Mutating a nanobody against an antibiotic biosynthesis monooxygenase

The starting design was a 120-residue nanobody set against the helices and strands of an antibiotic biosynthesis monooxygenase from Pseudomonadota. Everything said here about structures and binding was computed, not measured.

Target sequence: MSGPEILVKCLGKATKGKIKMITLIMRVRIKADQVDVFTGLVTQLATDVYANEPDCLAFEVRQSQEDPTLFVFYECFRNQEAHSAHPDMPYHKAMSEAGWDCVDGEPQIEYLTPLAGAPAAFRGA

Starting nanobody: QVQLQESGGGLVQAGGSLRLSCAASGSIRLIIDMGWYRQAPGKQRELVAHSLLDGTTDYADSVKGRFTISRDNAKNTVYLQMNSLKPEDTAVYYCNAIAISDSRLTGNYWGQGTQVTVSS

Here is the predicted structure of the unmutated complex.
């Protein structure tokens, strides 16, 4: 699907925001004594993202049932402009600084190709 | 702290080529995305091209087929090869990176910009 021939044919003049969603998973390990603090930080972040970032089409935070120190973020942005703007939000800057003190090790990030599902449909686009 | 330094801008005639470079330095743990934006006088800044950590690239429609982004992860450097330049490509070109640093999970960083001027 990311092949140049198919993408070029699909992209016509009116393609902005439609084809190049940025979808990722971030895995973050948290210091055992900081899990409650981090949970509060990311719960507030998710609330602020939902309220202020309509082009963040999904922002879901999950905690592993087997290992409570492992958190997984599923994030989807309409385009690269939304993806780039997300870390600049004032509430994100505050969370990312405080949240770093909670983090144990380096976060892992994987970008994903959307294959099925329509985030805009689920958020009432 | 992460710093971005662009180079390679200048004056070129229409139909010519330029190659921009942007090197990231500082307390970098991981560079998630690097790319180029441009801003012409009186216009909003627009995405030109970007390259994600997994090698996925994307381009603005106006530059597809003429510009090629590439990335050297070992040098924390992104390049923009600009061919078949048009006067409409005249702008300040800004390097952008989304990165994890020693002091925060995810930050957005910008270079100071490099002028590209395409004369007819």
């Amino acid at each position: 699907m990311s092949g140049p021939e198919i993408l070029v044919k699909c992209l016509g003049k009116a393609t902005k925001g439609k084809i190049k969603m940025i979808t990722l998973i971030m895995r973050v390990r948290i210091k055992a004594d900081q899990v409650d603090v981090f949970t509060g930080l990311v719960t507030q972040l998710a609330t602020d993202v939902y309220a202020n970032e309509p082009d963040c089409l999904a922002f879901e935070v999950r905690q592993s049932q087997e290992d409570p120190t492992l958190f997984v973020f599923y994030e989807c942005f309409r385009n690269q402009e939304a993806h780039s703007a997300h870390p600049d939000m004032p509430y994100h800057k505050a969370m990312s600084e405080a949240g770093w003190d909670c983090v144990d090790g380096e976060p892992q990030i994987e970008y994903l190709t959307p294959l099925a599902g329509a985030p805009a449909a689920f958020r009432g686009a | 702290q992460v710093q971005l330094q662009e180079s390679g801008g200048g004056l070129v005639q229409a139909g010519g080529s330029l190659r921009l470079s942007c090197a990231a330095s500082g307390s970098i743990r991981l560079i998630i995305d690097m790319g180029w934006y441009r801003q012409a006088p009186g216009k909003q800044r627009e995405l030109v091209a970007h390259s994600l950590l997994d090698g996925t690239t994307d381009y603005a429609d106006s530059v597809k087929g003429r510009f090629t982004i590439s990335r050297d992860n070992a040098k924390n450097t992104v390049y923009l090869q600009m061919n078949s330049l048009k006067p409409e490509d005249t702008a300040v070109y800004y390097c952008n990176a989304i990165a994890i640093s020693d002091s925060r999970l995810t930050g957005n960083y910008w270079g100071q910009g490099t002028q590209v001027t395409v004369s007819s």

Numbering runs sequentially along each chain, not by an antibody scheme. CDR3 lay along the target's helices, with the binder's Ile98 on His83 and Ser84, its Asn108 hydrogen-bonded to Ser84 and Asp88, and its Leu105 against Ser96, Trp100 and Val103. From CDR1 and CDR2, Ile32 and Leu52 covered the target strand carrying Ile109 and Tyr111, while Asp33 hydrogen-bonded to the target's Gln80.

Round 1. With Thr106Phe, the modelled complex seemed just as tightly bound. This CDR3 threonine had rested on the target's Pro87, whereas the ring reached Met26 and His92 instead. Gains and losses elsewhere may have cancelled: the binder's Asp54 met Tyr111, for instance, but its Ile32 left that residue. The starting design remained the incumbent, the best so far.

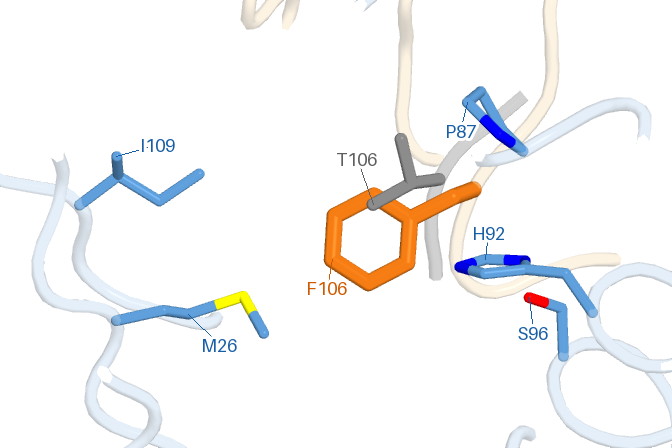
Thr106Phe, with the old side chain in gray, the new one in orange, and target residues including Met26, Pro87 and His92 in blue. Throughout, dashed lines are the polar contacts of just the one model drawn; the text follows the consensus of the predictions, so the two can differ.

Round 2. Thr106Met was predicted to enhance affinity. Methionine kept the target's Pro87 and added His92, and the backbones of binder residues 105 and 106 gained hydrogen bonds to the target's Ser96. A flexible hydrophobic chain could apparently reach further while letting the loop settle against the helix. This became the incumbent.

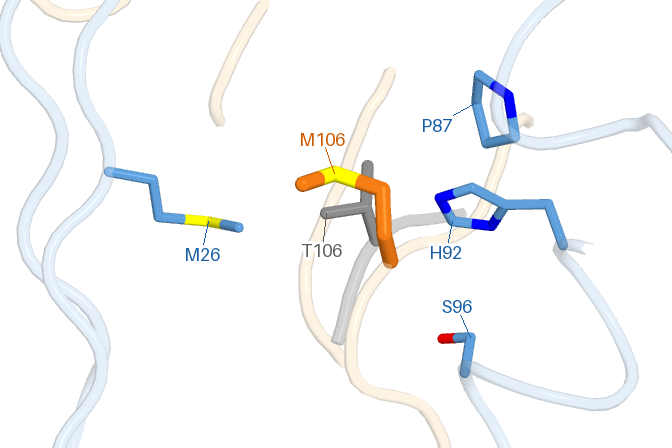
Thr106Met beside the target's Met26, Pro87, His92 and Ser96.

Round 3. For Asp54Tyr + Ile98Asn, computed affinity declined from the incumbent's. In CDR2, Asp54 had lain against the target's Tyr111, but tyrosine only grazed Ile109. In CDR3, the polar asparagine gave up isoleucine's packing on the target's His83 and Ser84. Both sites loosened, so neither mutation could be blamed alone, and both were dropped.

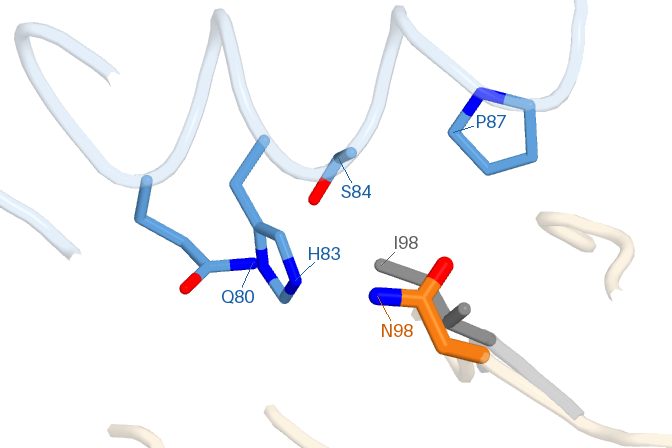
Ile98Asn beside the target's Gln80, His83, Ser84 and Pro87.

Round 4. With Leu30Phe + Leu105Tyr, the predicted association deteriorated sharply, leaving no reliable pose. Leu30 in CDR1 had only skimmed the target's Glu106 and Pro107, but Leu105 had nestled among Ser96, Trp100, Val103 and Pro107. Crowding there was a plausible cause, though the pair could not establish it.

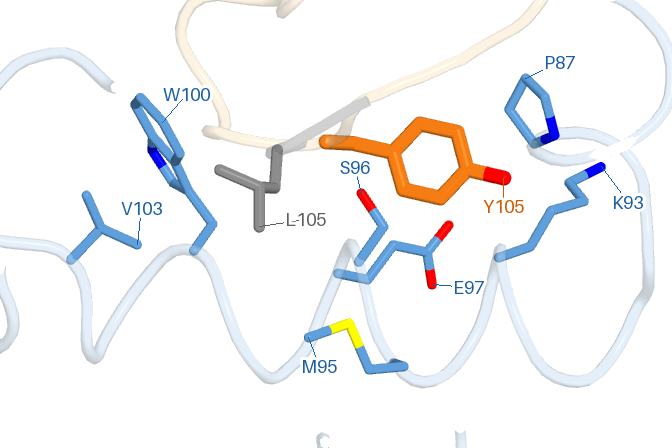
Leu105Tyr, laid onto the earlier design's pose, near the target's Ser96, Trp100 and Val103.

Round 5. With Arg29Gly + Gly107Leu, the modelled complex seemed far more loosely bound, and the binder could not be placed with confidence. Glycine removed the CDR1 side chain that had leaned on the target's Trp100, while leucine added bulk where CDR3 brushed Pro87. Either could have done the damage.

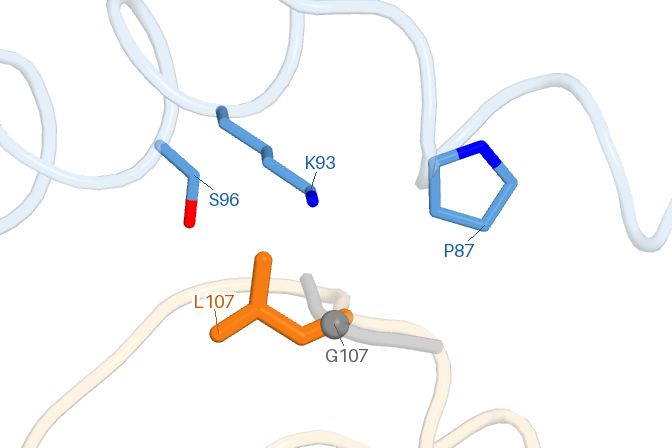
Gly107Leu near the target's Pro87, Lys93 and Ser96.

Round 6. Leu30Val + Leu53Ile seemed to leave predicted affinity intact. Valine stayed marginal, near the target's Glu106. Isoleucine in CDR2 moved from a glancing contact to packing on the target's Tyr111, but the binder's Asp54 lost its hold on that ring. It looked like an even trade, and the incumbent stood.

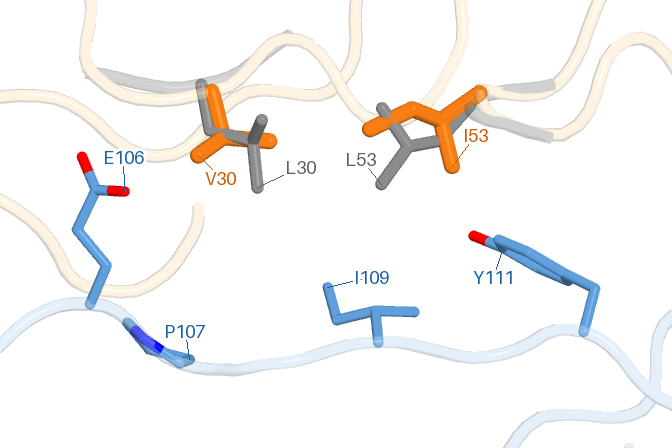
Leu30Val + Leu53Ile with the target's Glu106, Pro107, Ile109 and Tyr111.

Round 7. Met106Tyr brought a decline in computed affinity. Tyrosine still packed on the target's Pro87 and His92 and added a hydrogen bond to His83, but the backbone bonds to Ser96 gained with methionine disappeared. Since phenylalanine had not provided them either, a rigid ring probably seated the loop less well. Methionine stayed.

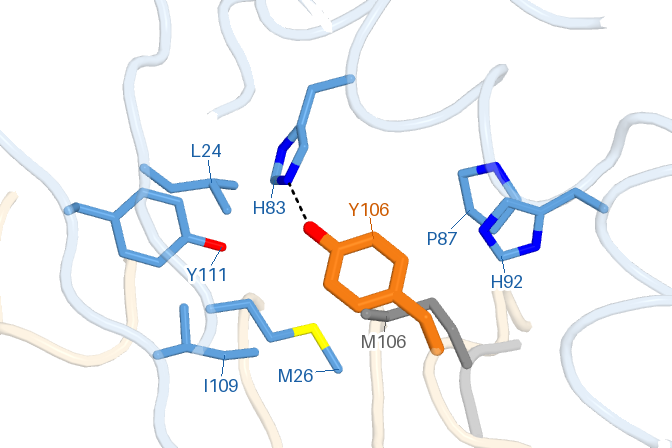
Met106Tyr among target residues including His83, Pro87 and His92.

Round 8. With Gly107Ala, the predicted association deteriorated. Alanine, like glycine, hardly met the target's Pro87, but the neighbouring Met106 lost its packing on that proline. Even a methyl group seemed to disturb the loop, perhaps because it needed a backbone conformation that glycine adopts most easily.

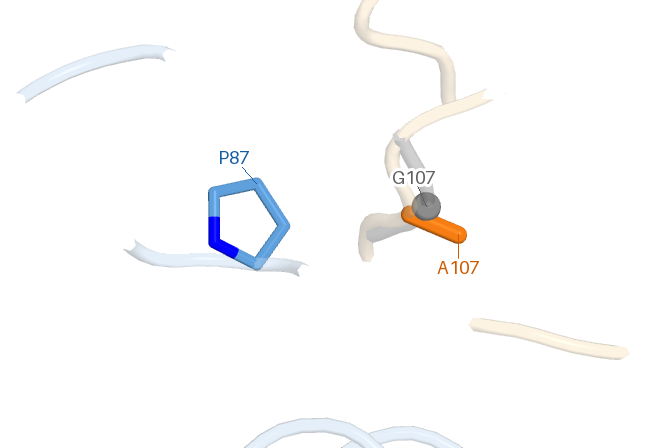
Gly107Ala next to the target's Pro87.

Round 9. With Gly107Asp, the modelled complex seemed more loosely bound. Aspartate formed a salt bridge with the target's Lys93 but also approached the like-charged Asp88. The binder's Arg104 came off Lys93, and Met106 again came off Pro87. That shared loss with alanine suggested that loop shape mattered more than charge, and glycine was retained.

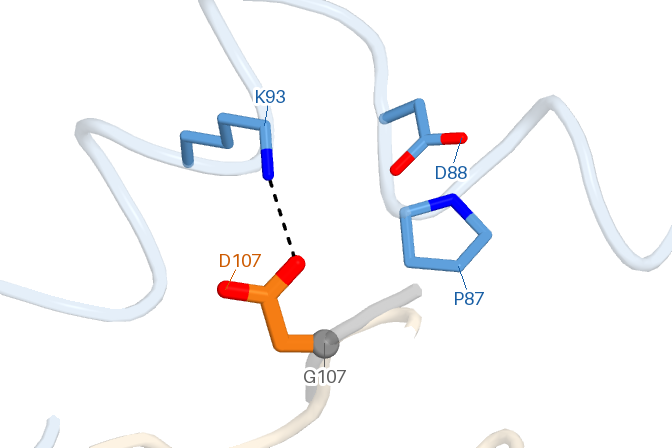
Gly107Asp with the target's Pro87, Asp88 and Lys93.

Round 10. Ile98Tyr was predicted to diminish affinity greatly, and no dependable pose emerged. Isoleucine had fitted against the target's His83 and Ser84, where a long aromatic side chain probably lacked room. Together with the weak packing of asparagine, this pointed to a medium-sized hydrophobic residue.

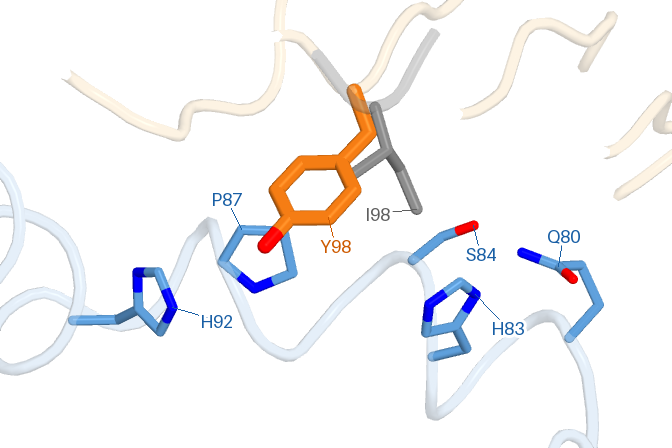
Ile98Tyr near the target's Gln80, His83, Ser84 and Pro87.

Round 11. For Leu105Tyr alone, computed affinity fell below the incumbent's. Tyrosine packed on the target's Lys93, abandoning leucine's site by Trp100 and Val103 and its backbone bonds to Ser96. The binder's Arg29 and Asp102 also lost Trp100. The ring apparently did not fit the leucine site, although the steeper fall in round 4 suggested that Leu30Phe had contributed there too.

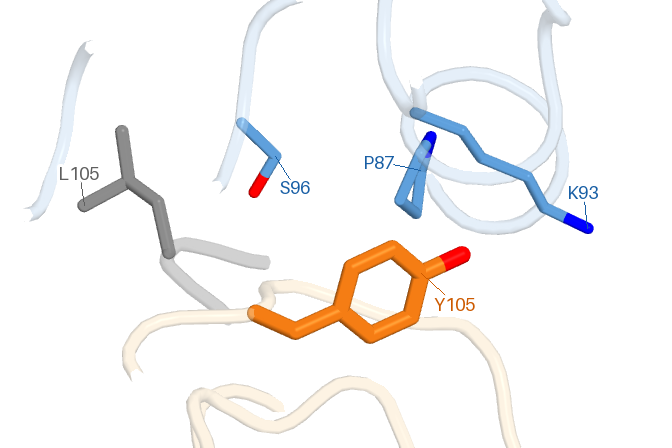
Leu105Tyr, with the old binder laid onto the new pose, near the target's Pro87, Lys93 and Ser96.

Round 12. With Leu53Asp, the predicted association seemed to hold. Leucine had only brushed the target's Ile109 and Tyr111, and aspartate was similarly peripheral, which probably made its charge tolerable. The binder's Ile32 gained a backbone hydrogen bond to Tyr111, but the incumbent was not displaced.

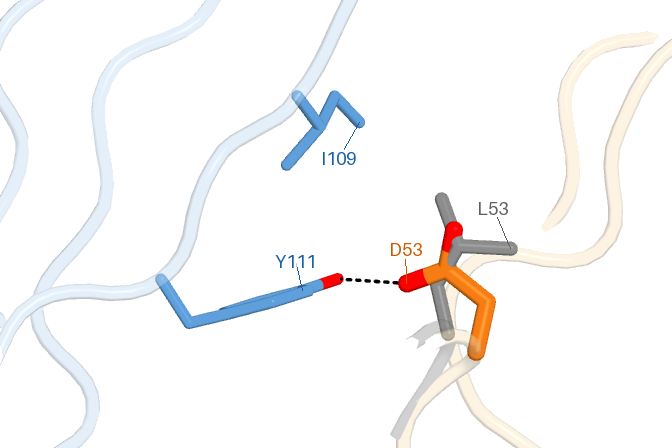
Leu53Asp beside the target's Ile109 and Tyr111.

Round 13. With Ile32Leu, the modelled complex seemed more tightly bound. Both isomers packed on the target's Ile109, so the visible changes lay elsewhere: the binder's Leu53 settled on Tyr111 and Leu105 reached Gly99, while His50 lost a hydrogen bond to Gln80. Moving the branch point may have eased the fit against the strand, though the contacts explained this only partly. The variant became the incumbent.

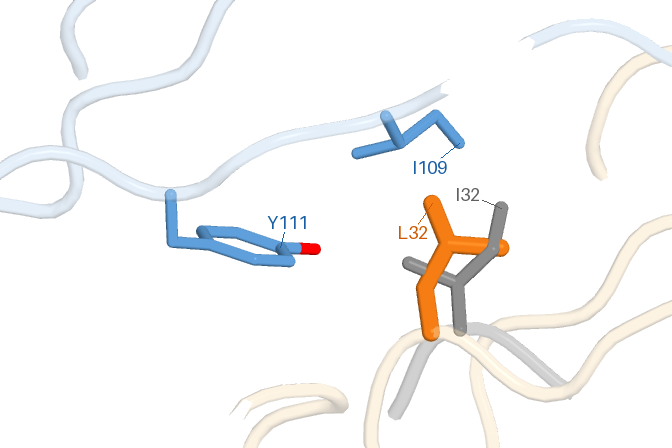
Ile32Leu against the target's Ile109 and Tyr111.

Round 14. Leu52Met + Asn108Tyr seemed to diminish predicted affinity severely, with no trustworthy pose. Leu52 had packed on the target's Tyr111, and Asn108 had hydrogen-bonded to Asp88 and the backbone of Ser84. Replacing a compact amide with a ring looked the more disruptive change, but the two were not separated.

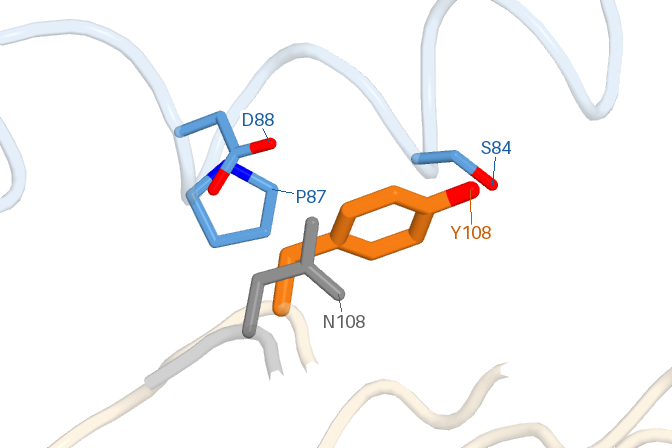
Asn108Tyr near the target's Ser84, Pro87 and Asp88.

Round 15. Leu53Arg + Arg104Ser gave a decline in computed affinity. Arginine at 53 lost leucine's packing on the target's Tyr111. Serine at 104 was too short to reproduce the old arginine's hydrogen bond to the Pro87 backbone or its packing on Lys93 and Glu97. Either loss could have mattered, and neither mutation was kept.

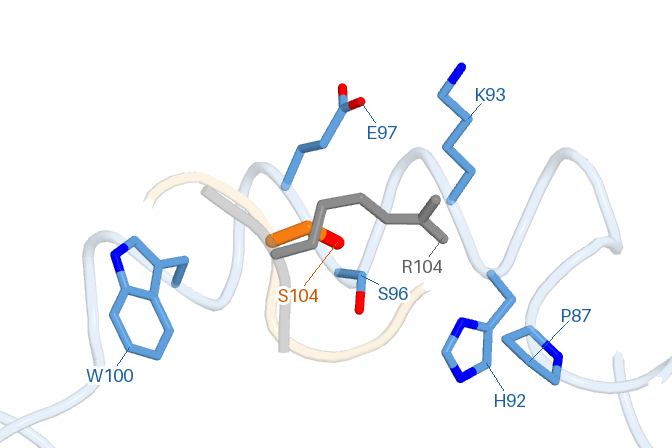
Arg104Ser with target residues including Pro87, Lys93 and Glu97.

Round 16. With Asn108Trp, the predicted association deteriorated drastically, and the model found no convincing placement. Asparagine had fitted closely among the target's Ser84, Pro87 and Asp88. An indole probably could neither fit there nor replace the amide's hydrogen bonds, which also strengthened the suspicion against tyrosine in round 14.

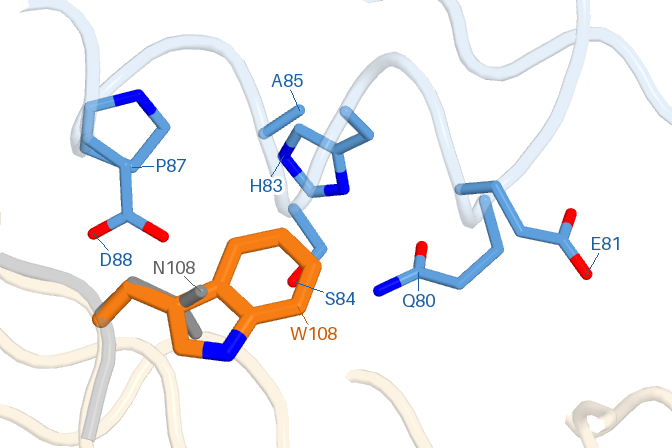
Asn108Trp, laid onto the earlier design's pose, near the target's Ser84, Pro87 and Asp88.

Round 17. With Asp33Ser + Ile100Leu, the modelled complex seemed more tightly bound. Serine kept the hydrogen bond to the target's Gln80 without aspartate's charge, while leucine in CDR3 kept Pro107 but released Trp100. The binder's framework gained contacts, with Tyr37 hydrogen-bonding to Ser84 and Leu47 packing on Glu81. A smaller, neutral residue may have allowed that approach, but the credit belonged to the pair, and both were kept.

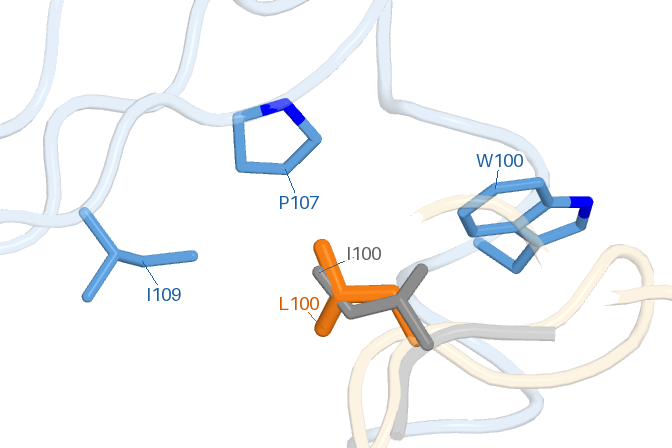
Ile100Leu with the target's Trp100, Pro107 and Ile109.

The best design overall carried Ile32Leu + Asp33Ser + Ile100Leu + Thr106Met. It was predicted to bind far better than the start, with moderate confidence in the modelled interface.

Final nanobody: QVQLQESGGGLVQAGGSLRLSCAASGSIRLILSMGWYRQAPGKQRELVAHSLLDGTTDYADSVKGRFTISRDNAKNTVYLQMNSLKPEDTAVYYCNAIALSDSRLMGNYWGQGTQVTVSS

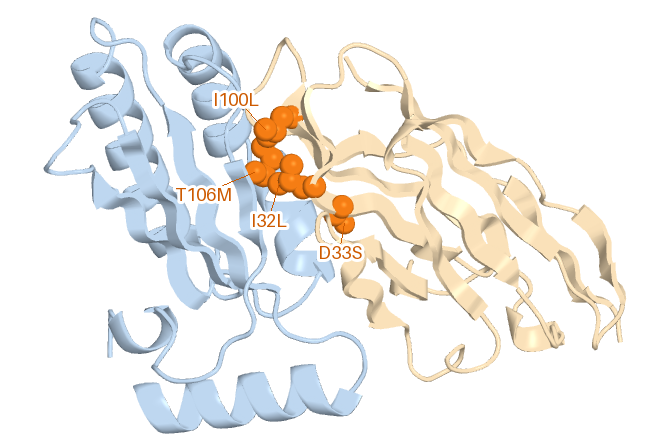
The whole final complex, with the target in pale blue, the binder in pale orange and the side chains that differ from the start as orange spheres.

Against this target, the predictions favored a CDR3 fitted closely to the helices: isoleucine at 98 on the target's His83 and Ser84, leucine at 105 by Trp100 and Val103, flexible methionine at 106 over Pro87, glycine at 107, and a compact amide at 108 bonding to Ser84 and Asp88. Backbone hydrogen bonds to the target's Ser96 were a feature worth preserving. On the strand side they favored leucine at 32 against the target's Ile109, and they favored serine at 33 and leucine at 100 as a pair. The binder's Arg29, Leu52 and Arg104 also carried contacts but were never changed alone, while position 53 appeared more forgiving. The predictions argued against large aromatics at binder positions 98, 105, 106 and 108, against replacing Gly107, and against gaining a salt bridge or hydrogen bond at the cost of the loop's fit.